# Nanobody replacements at the interface with a Flavobacteriales thioredoxin

The target was thiol reductase thioredoxin from Flavobacteriales.

Target sequence: MFVEANADDLKTKIEEHQKVMVQYGATWCGNCKITKPKFKRFSREHEDILFIYVDAEKYPESRQLANVSNLPTFASFKNGKLVEEAQGNKIETIEQVLNAIASN

Starting nanobody (VHH), numbered sequentially rather than by an antibody scheme: QVQLVESGGGLVQAGGTLKLSCAASGSSIIDYPMAWYRQAPGKQRELVASIYSGGGTNYADSVKGRFTISKDNAENTLYLRMNSLKPEDTAVYYCKAERFSGNRLKEYWGQGTQVTVSS

This is the structural model for those sequences.
Amino acid sequence: MFVEANADDLKTKIEEHQKVMVQYGATWCGNCKITKPKFKRFSREHEDILFIYVDAEKYPESRQLANVSNLPTFASFKNGKLVEEAQGNKIETIEQVLNAIASN
Amino acid sequence: QVQLVESGGGLVQAGGTLKLSCAASGSSIIDYPMAWYRQAPGKQRELVASIYSGGGTNYADSVKGRFTISKDNAENTLYLRMNSLKPEDTAVYYCKAERFSGNRLKEYWGQGTQVTVSS
Repeated sequence: MFVEANADDLKTKIEEHQKVMVQYGATWCGNCKITKPKFKRFSREHEDILFIYVDAEKYPESRQLANVSNLPTFASFKNGKLVEEAQGNKIETIEQVLNAIASN
Repeated sequence: QVQLVESGGGLVQAGGTLKLSCAASGSSIIDYPMAWYRQAPGKQRELVASIYSGGGTNYADSVKGRFTISKDNAENTLYLRMNSLKPEDTAVYYCKAERFSGNRLKEYWGQGTQVTVSS
């Protein structure tokens, strides 16, 4: 399932869902626009994982849940805990972070 | 570019109150998410409280109900009022501001102020 955050509530989402996959971005971020459709595509292949796109400028509380020093940043959470994070615009970056929480 | 200077630390007895200040210069803090962190000897720096540009706040569980973060945009100063202090609150307290510069998140830190809580 893919959603775009409309509130600064990622902490609630990671508490309510066993597995959460996050792309941190912003509307002005060119690399984020490139990675967003790739990120959304993975959500169709992993229905047991909540995929969330979070604007890191608008939602700084949600940003603090990972080490978001550059955009885009991908982060994965399992059982309310950060498991993996990485920065970059390649599909392999998304796969690295996703595979840390995906079932075998 | 913002410079941050903390003050208001000191020695206080358990149960006491302190008010920390973080004076900012170089830029207005009105649009900066800001936070207080603390670091006790031999421990990692930990978040104490945050205040966001829209006015929302967040507190670590260990200080919730005892500490209050606030921002005075006219004085360009961030505050932390600490009530019901405990010996485990003893630490150096740091002020942080952050802002995106392009795709990078820039962090600005003060030098810290020591808080010591005696029993």

All structures and effects described here were computed, and none was confirmed by experiment.

## The aromatic residues of CDR2 and CDR3

Trial 1 combined the replacements Y52E and G102P, and predicted binding decreased relative to the baseline (the best design so far, initially the starting one). In the binder, Tyr52 of CDR2 had rested on target Pro60 and Glu61 and hydrogen-bonded to Gln64, while Gly102 of CDR3 had grazed target Trp28. The variant could not be placed reliably. Charge repulsion from target Glu61 or a stiffened CDR3 may have contributed.

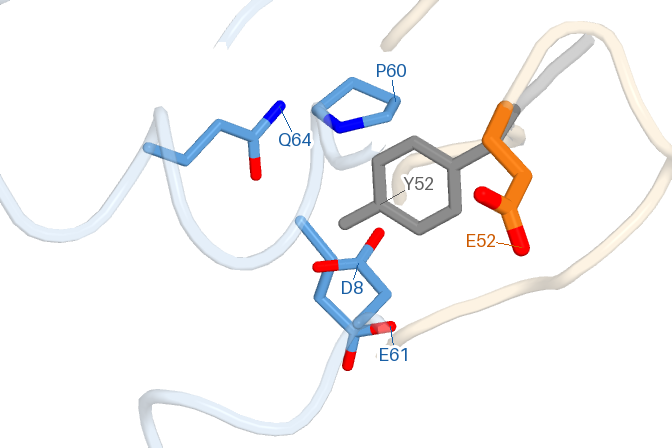
Y52E overlaid on the baseline pose, with the old side chain gray, the new one orange, and target Asp8, Pro60, Glu61 and Gln64 blue. These views use one predicted model apiece and draw its polar contacts as dashes; some don't hold up in repeat predictions, and the text doesn't count them.

In trial 2, Y52K was predicted to be strongly detrimental to binding. No dependable complex emerged, which suggested that the starting interface relied on the tyrosine's contacts with the target helix bearing Pro60, Glu61 and Gln64.

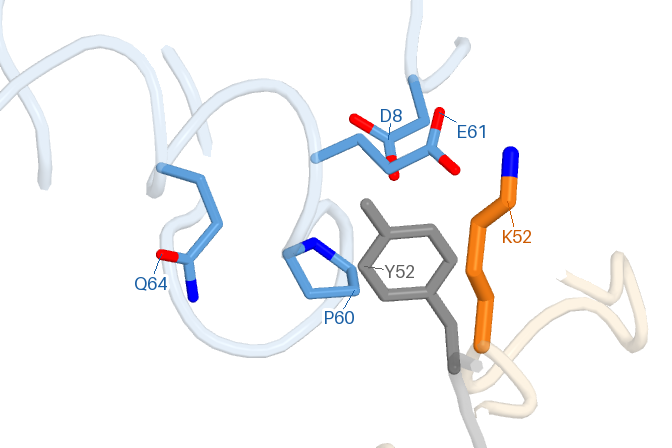
Y52K beside target Asp8, Pro60, Glu61 and Gln64.

Carrying Y52L and F100Y in trial 3, the binder was expected to bind far worse than the baseline. Its Phe100, in CDR3, had nestled among target Trp28, Ala56, Glu57, Arg63 and Leu71. With both aromatic sites altered, the binding mode became uncertain, and this trial could not apportion the loss.

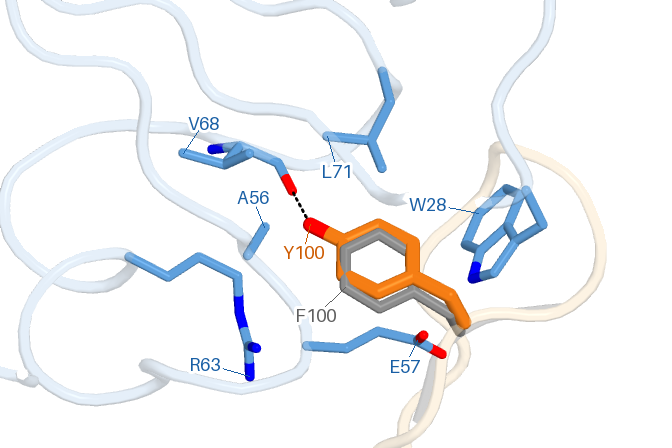
F100Y among target Trp28, Ala56, Glu57, Arg63, Val68 and Leu71.

Trial 4 tested F100Y alone, and modelled target engagement was greatly reduced. One added hydroxyl was enough to leave the binder without a reliable placement. The partly nonpolar site around the ring probably offered that group too little room or no hydrogen-bond partner.

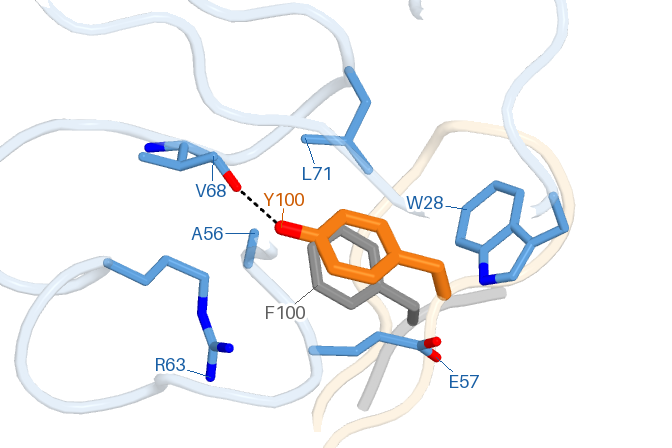
F100Y with target Trp28, Ala56, Arg63 and Leu71.

## CDR1 and the neighbouring loops

In trial 5, A35F was predicted to enhance affinity greatly. Binder Ala35, in CDR1, had made no consistent contact, whereas phenylalanine reached target Gln64 and lay against it. The larger side chain plausibly filled a gap beside the target helix, offering a flat surface to the glutamine. A35F was carried forward into the baseline.

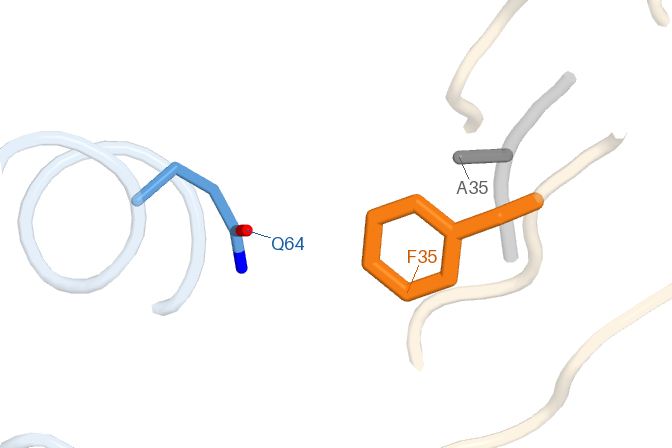
A35F next to target Gln64.

Trial 6 repeated Y52L and F100Y on this new baseline, and computed affinity fell steeply. Binder Tyr52 had covered target Pro60, Glu61 and Gln64, and binder Phe100 had occupied its usual site. The variant again lacked a credible binding mode, so the added CDR1 contact did not rescue the pair.

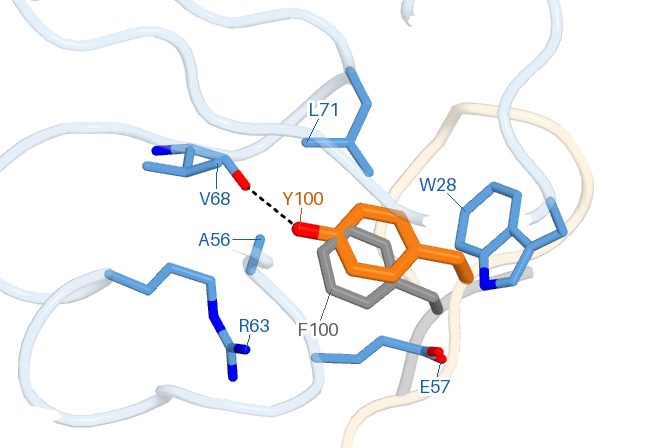
F100Y near target Trp28, Glu57, Arg63 and Leu71.

Trial 7 paired F35L with G56I and gave a large decrease in predicted binding. Binder Leu35 only brushed target Gln64, while Ile56 in CDR2 touched target Glu61 as faintly as glycine had. Loss of the ring's packing was a likely cause, although a cost from placing a branched residue at a glycine position could not be excluded.

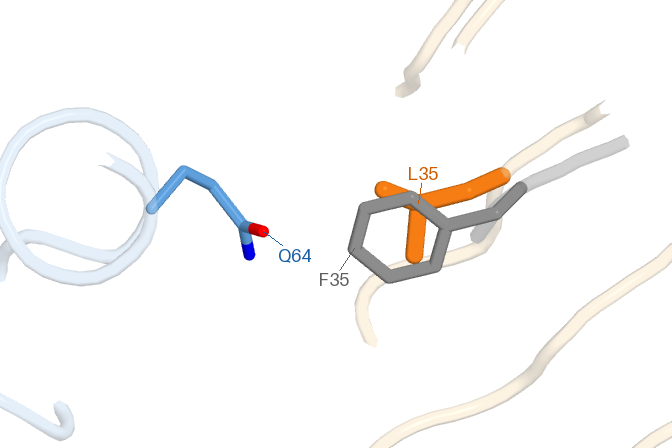
F35L next to target Gln64.

In trial 8, L105I was computed to be highly detrimental. Leu105 in CDR3 had leaned on target Arg63 and Ser69 and formed a backbone-to-backbone hydrogen bond with the latter. The isomer yielded no trustworthy pose. Isoleucine branches closer to the main chain, so the site may have required leucine's particular shape as well as its hydrophobicity.

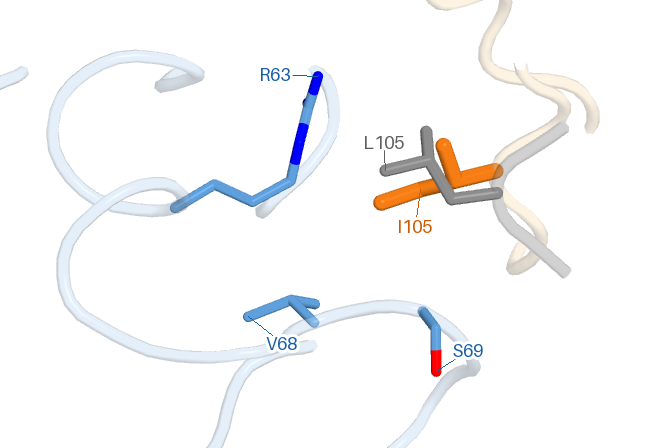
L105I overlaid on the baseline pose, with target Arg63, Val68 and Ser69.

With Y52F in trial 9, the binder was predicted to bind about as well as the baseline. Its Phe52 kept the packing against target Pro60, Glu61 and Gln64, implying that the tyrosine hydroxyl added little in this background. The replacement was not adopted.

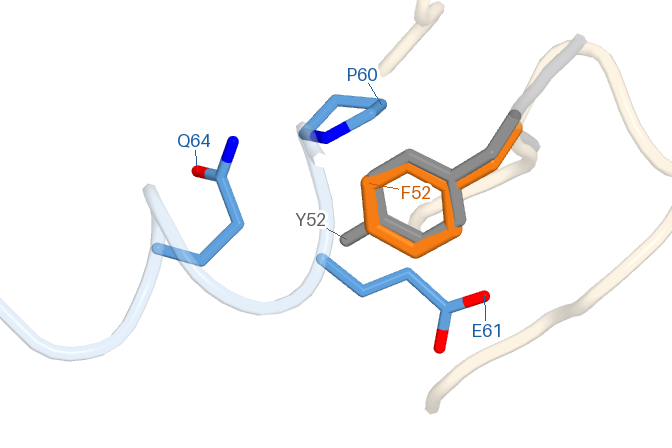
Y52F beside target Pro60, Glu61 and Gln64.

Trial 10 introduced F35Y and G102Y, and modelled engagement was much reduced. Binder Tyr35 only skimmed target Pro60, Arg63 and Gln64, where phenylalanine had rested against the glutamine. Binder Tyr102 came into no firmer contact with target Trp28 than glycine had. Either looser CDR1 packing or the loss of a flexible CDR3 residue could have been responsible.

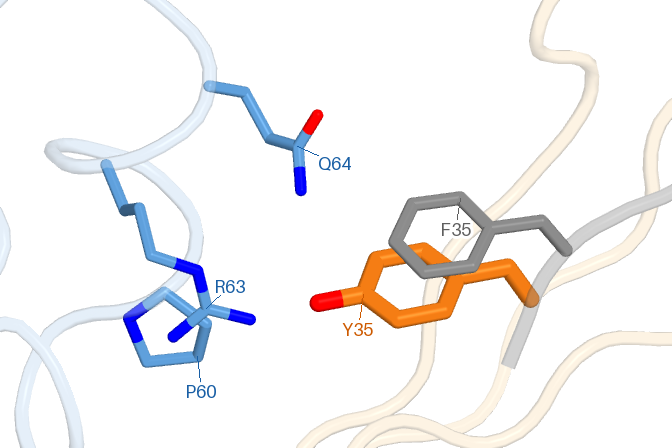
F35Y near target Pro60, Arg63 and Gln64.

## Around target Asp8, Glu61 and Leu71

In trial 11, Y52K and N103V together were predicted to enhance affinity, and both entered the baseline. Binder Lys52 stayed against target Pro60, gave up packing on Glu61 and Gln64, and reached Asp8 to form a salt bridge. Val103 in CDR3 kept asparagine's packing and backbone hydrogen bond with target Leu71, and its nonpolar side chain also met target Cys29.

Elsewhere, binder Tyr37 gained a hydrogen bond to target Gln64, and binder Asn58 packed against and hydrogen-bonded to target Glu61, while binder Phe100 lost contact with target Arg63. Neither replacement could be credited alone. Because Y52K had fared badly in trial 2, the lysine's value apparently depended on its context, which now included binder Phe35 and Val103.

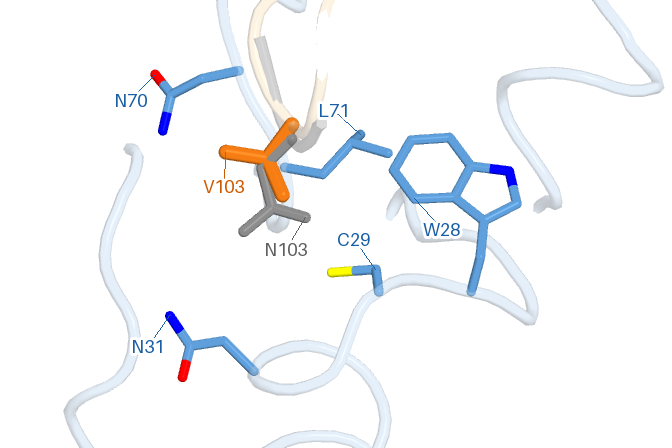
N103V with target Trp28, Cys29, Asn31, Asn70 and Leu71.

For the N58K variant of trial 12, predicted affinity fell sharply. Asn58 in CDR2 had been hydrogen-bonded to target Glu61, and although lysine would complement that charge, no reliable complex was obtained. It may have been too long for the close polar contact, or unfavorable near binder Lys52.

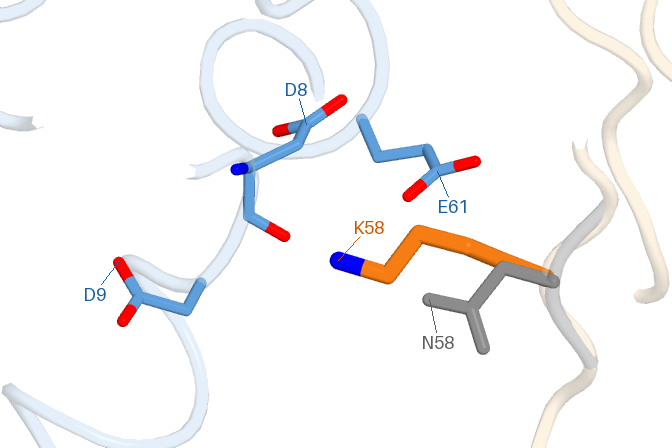
N58K overlaid on the baseline pose, with target Asp8, Asp9 and Glu61.

Trial 13 combined P33D with K52F, with essentially no change in predicted binding. In CDR1, Asp33 traded proline's packing on target Pro60 for a salt bridge with Arg63. Binder Phe52 covered target Pro60, Glu61 and Gln64 but could not pair with Asp8. Binder Phe100 regained target Arg63, whereas binder Tyr37 and Lys96 lost hydrogen bonds to target Gln64, and binder Asn58 no longer packed against target Glu61. Gains and losses seemed to cancel, and the baseline was retained.

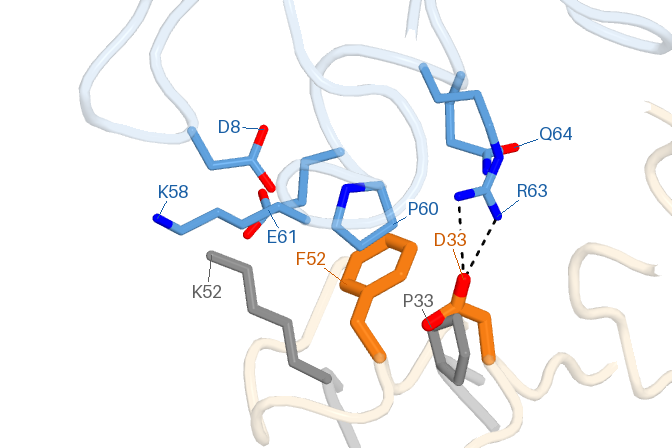
K52F and P33D with target Asp8, Lys58, Pro60, Glu61, Arg63 and Gln64.

In trial 14, K52F with V103I was predicted to be detrimental. The salt bridge to target Asp8 disappeared, and the surrounding contacts shifted as in trial 13, this time without a new salt bridge. Binder Ile103 kept the backbone bond to target Leu71 but lost valine's packing against that residue and Cys29. The two contributions were not separated.

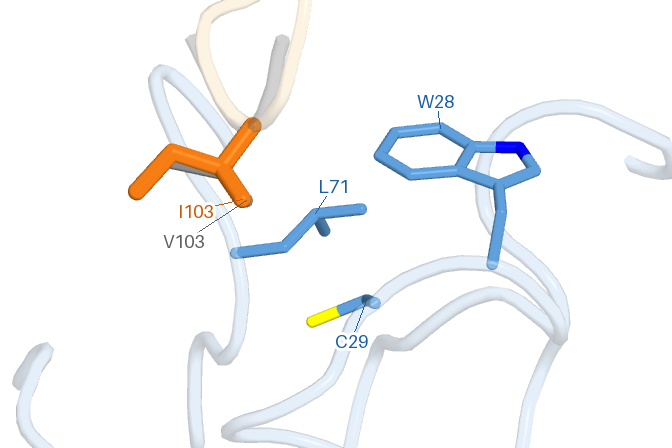
V103I beside target Trp28, Cys29 and Leu71.

## Around target Trp28, Arg63 and Ser69

Carrying L105F in trial 15, the binder was expected to bind far worse than the baseline. Its Leu105 had fitted against target Arg63, Val68 and Ser69, and the variant had no well-defined pose. A rigid, bulkier ring may have prevented the close backbone pairing with target Ser69.

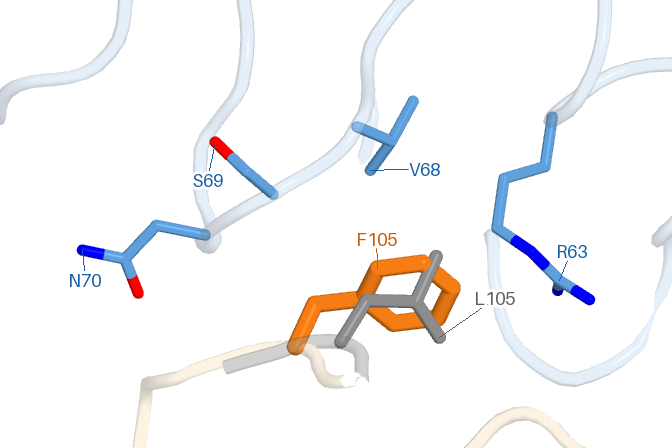
L105F near target Arg63, Val68, Ser69 and Asn70.

Trial 16 tested L105Q, and modelled engagement was greatly reduced. The binder again could not be positioned with confidence. A polar amide was presumably a poor substitute for leucine against target Val68. Together with the isoleucine and phenylalanine results, this suggested that both shape and nonpolar character mattered.

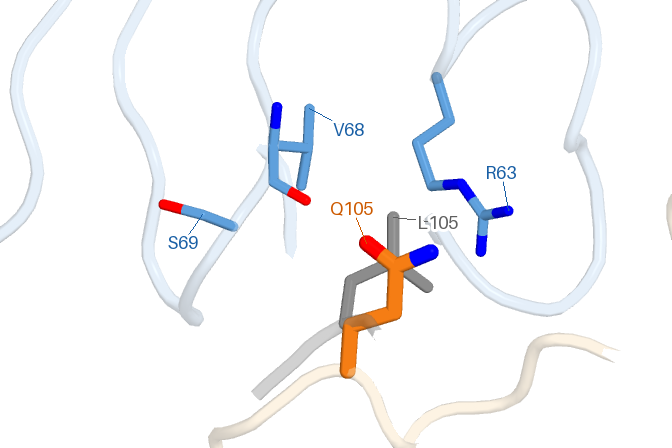
L105Q near target Arg63, Val68 and Ser69.

In trial 17, G102L was predicted to reduce affinity greatly. Leucine, like glycine, scarcely reached target Trp28, and binder Phe100 even recovered its contact with target Arg63, so the contacts did not explain the loss. CDR3 may have needed a backbone conformation that favors glycine, consistent with the paired trials containing proline or tyrosine here.

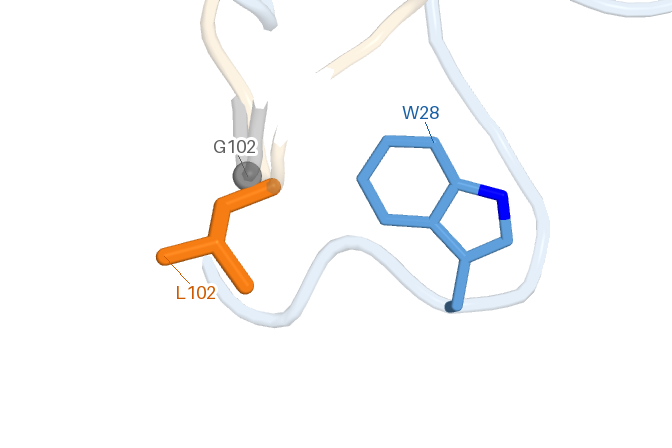
G102L next to target Trp28.

For the P33D variant of trial 18, predicted affinity rose, and the replacement was kept. Binder Asp33 maintained contact with target Pro60 and added a salt bridge to Arg63, against which binder Phe100 also packed again. Binder Lys52 lost its packing on target Asp8 but retained their salt bridge. The new charge pair probably accounted for the gain, and comparison with trial 13 indicated that lysine served better than phenylalanine at position 52 in this background.

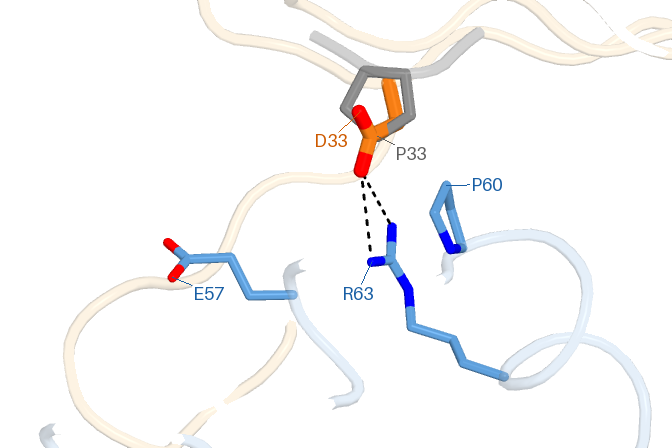
P33D beside target Glu57, Pro60 and Arg63.

Trial 19 introduced F100L and gave a large decrease in predicted binding. The ring had spanned target Trp28, Ala56, Glu57, Arg63 and Leu71, and the smaller leucine produced no convincing complex. Since tyrosine had also fared poorly, the site appeared to need a flat aromatic surface without a polar tip.

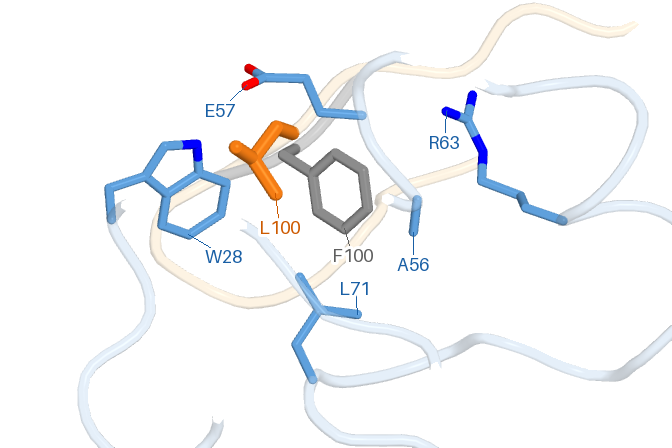
F100L overlaid on the baseline pose, with target Trp28, Ala56, Glu57, Arg63 and Leu71.

## The interface as a whole

The best design came from trial 18 and carried P33D, A35F, Y52K and N103V. Its interface was modelled with confidence, and it was predicted to bind far better than the starting nanobody.

Final sequence: QVQLVESGGGLVQAGGTLKLSCAASGSSIIDYDMFWYRQAPGKQRELVASIKSGGGTNYADSVKGRFTISKDNAENTLYLRMNSLKPEDTAVYYCKAERFSGVRLKEYWGQGTQVTVSS

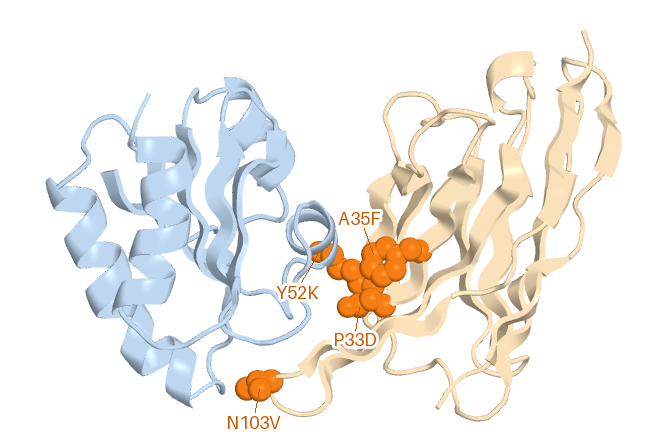
The final complex, with the target pale blue, the binder pale orange, and side chains that differ from the start as orange spheres.

The predictions favored a binder that combined closely fitted CDR3 packing with polar contacts around the target helix. In CDR3, they favored Phe100 in the site bounded by target Trp28 and Leu71, and Leu105 against target Arg63, Val68 and Ser69. Binder Val103 and Leu105 also paired their backbones with target Leu71 and Ser69, respectively, although valine's benefit was never isolated.

Along the helix, the preferred design set Phe35 against target Pro60 and Gln64 and offered two acidic residues, Asp33 and Glu98, to target Arg63. Binder Tyr37, Lys96 and Glu98 hydrogen-bonded to target Gln64, and the short polar Ser50 and Asn58 of CDR2 to target Glu61. Binder position 52 accepted tyrosine or phenylalanine, while a lysine directed at target Asp8 was favored only in designs that also had Phe35 and Val103.

The predictions disfavored even conservative replacements of binder Phe100 or Leu105, a lysine at position 58, and the loss of Gly102. Leucine and tyrosine at position 35 also appeared unfavorable, though each was tested only alongside another replacement.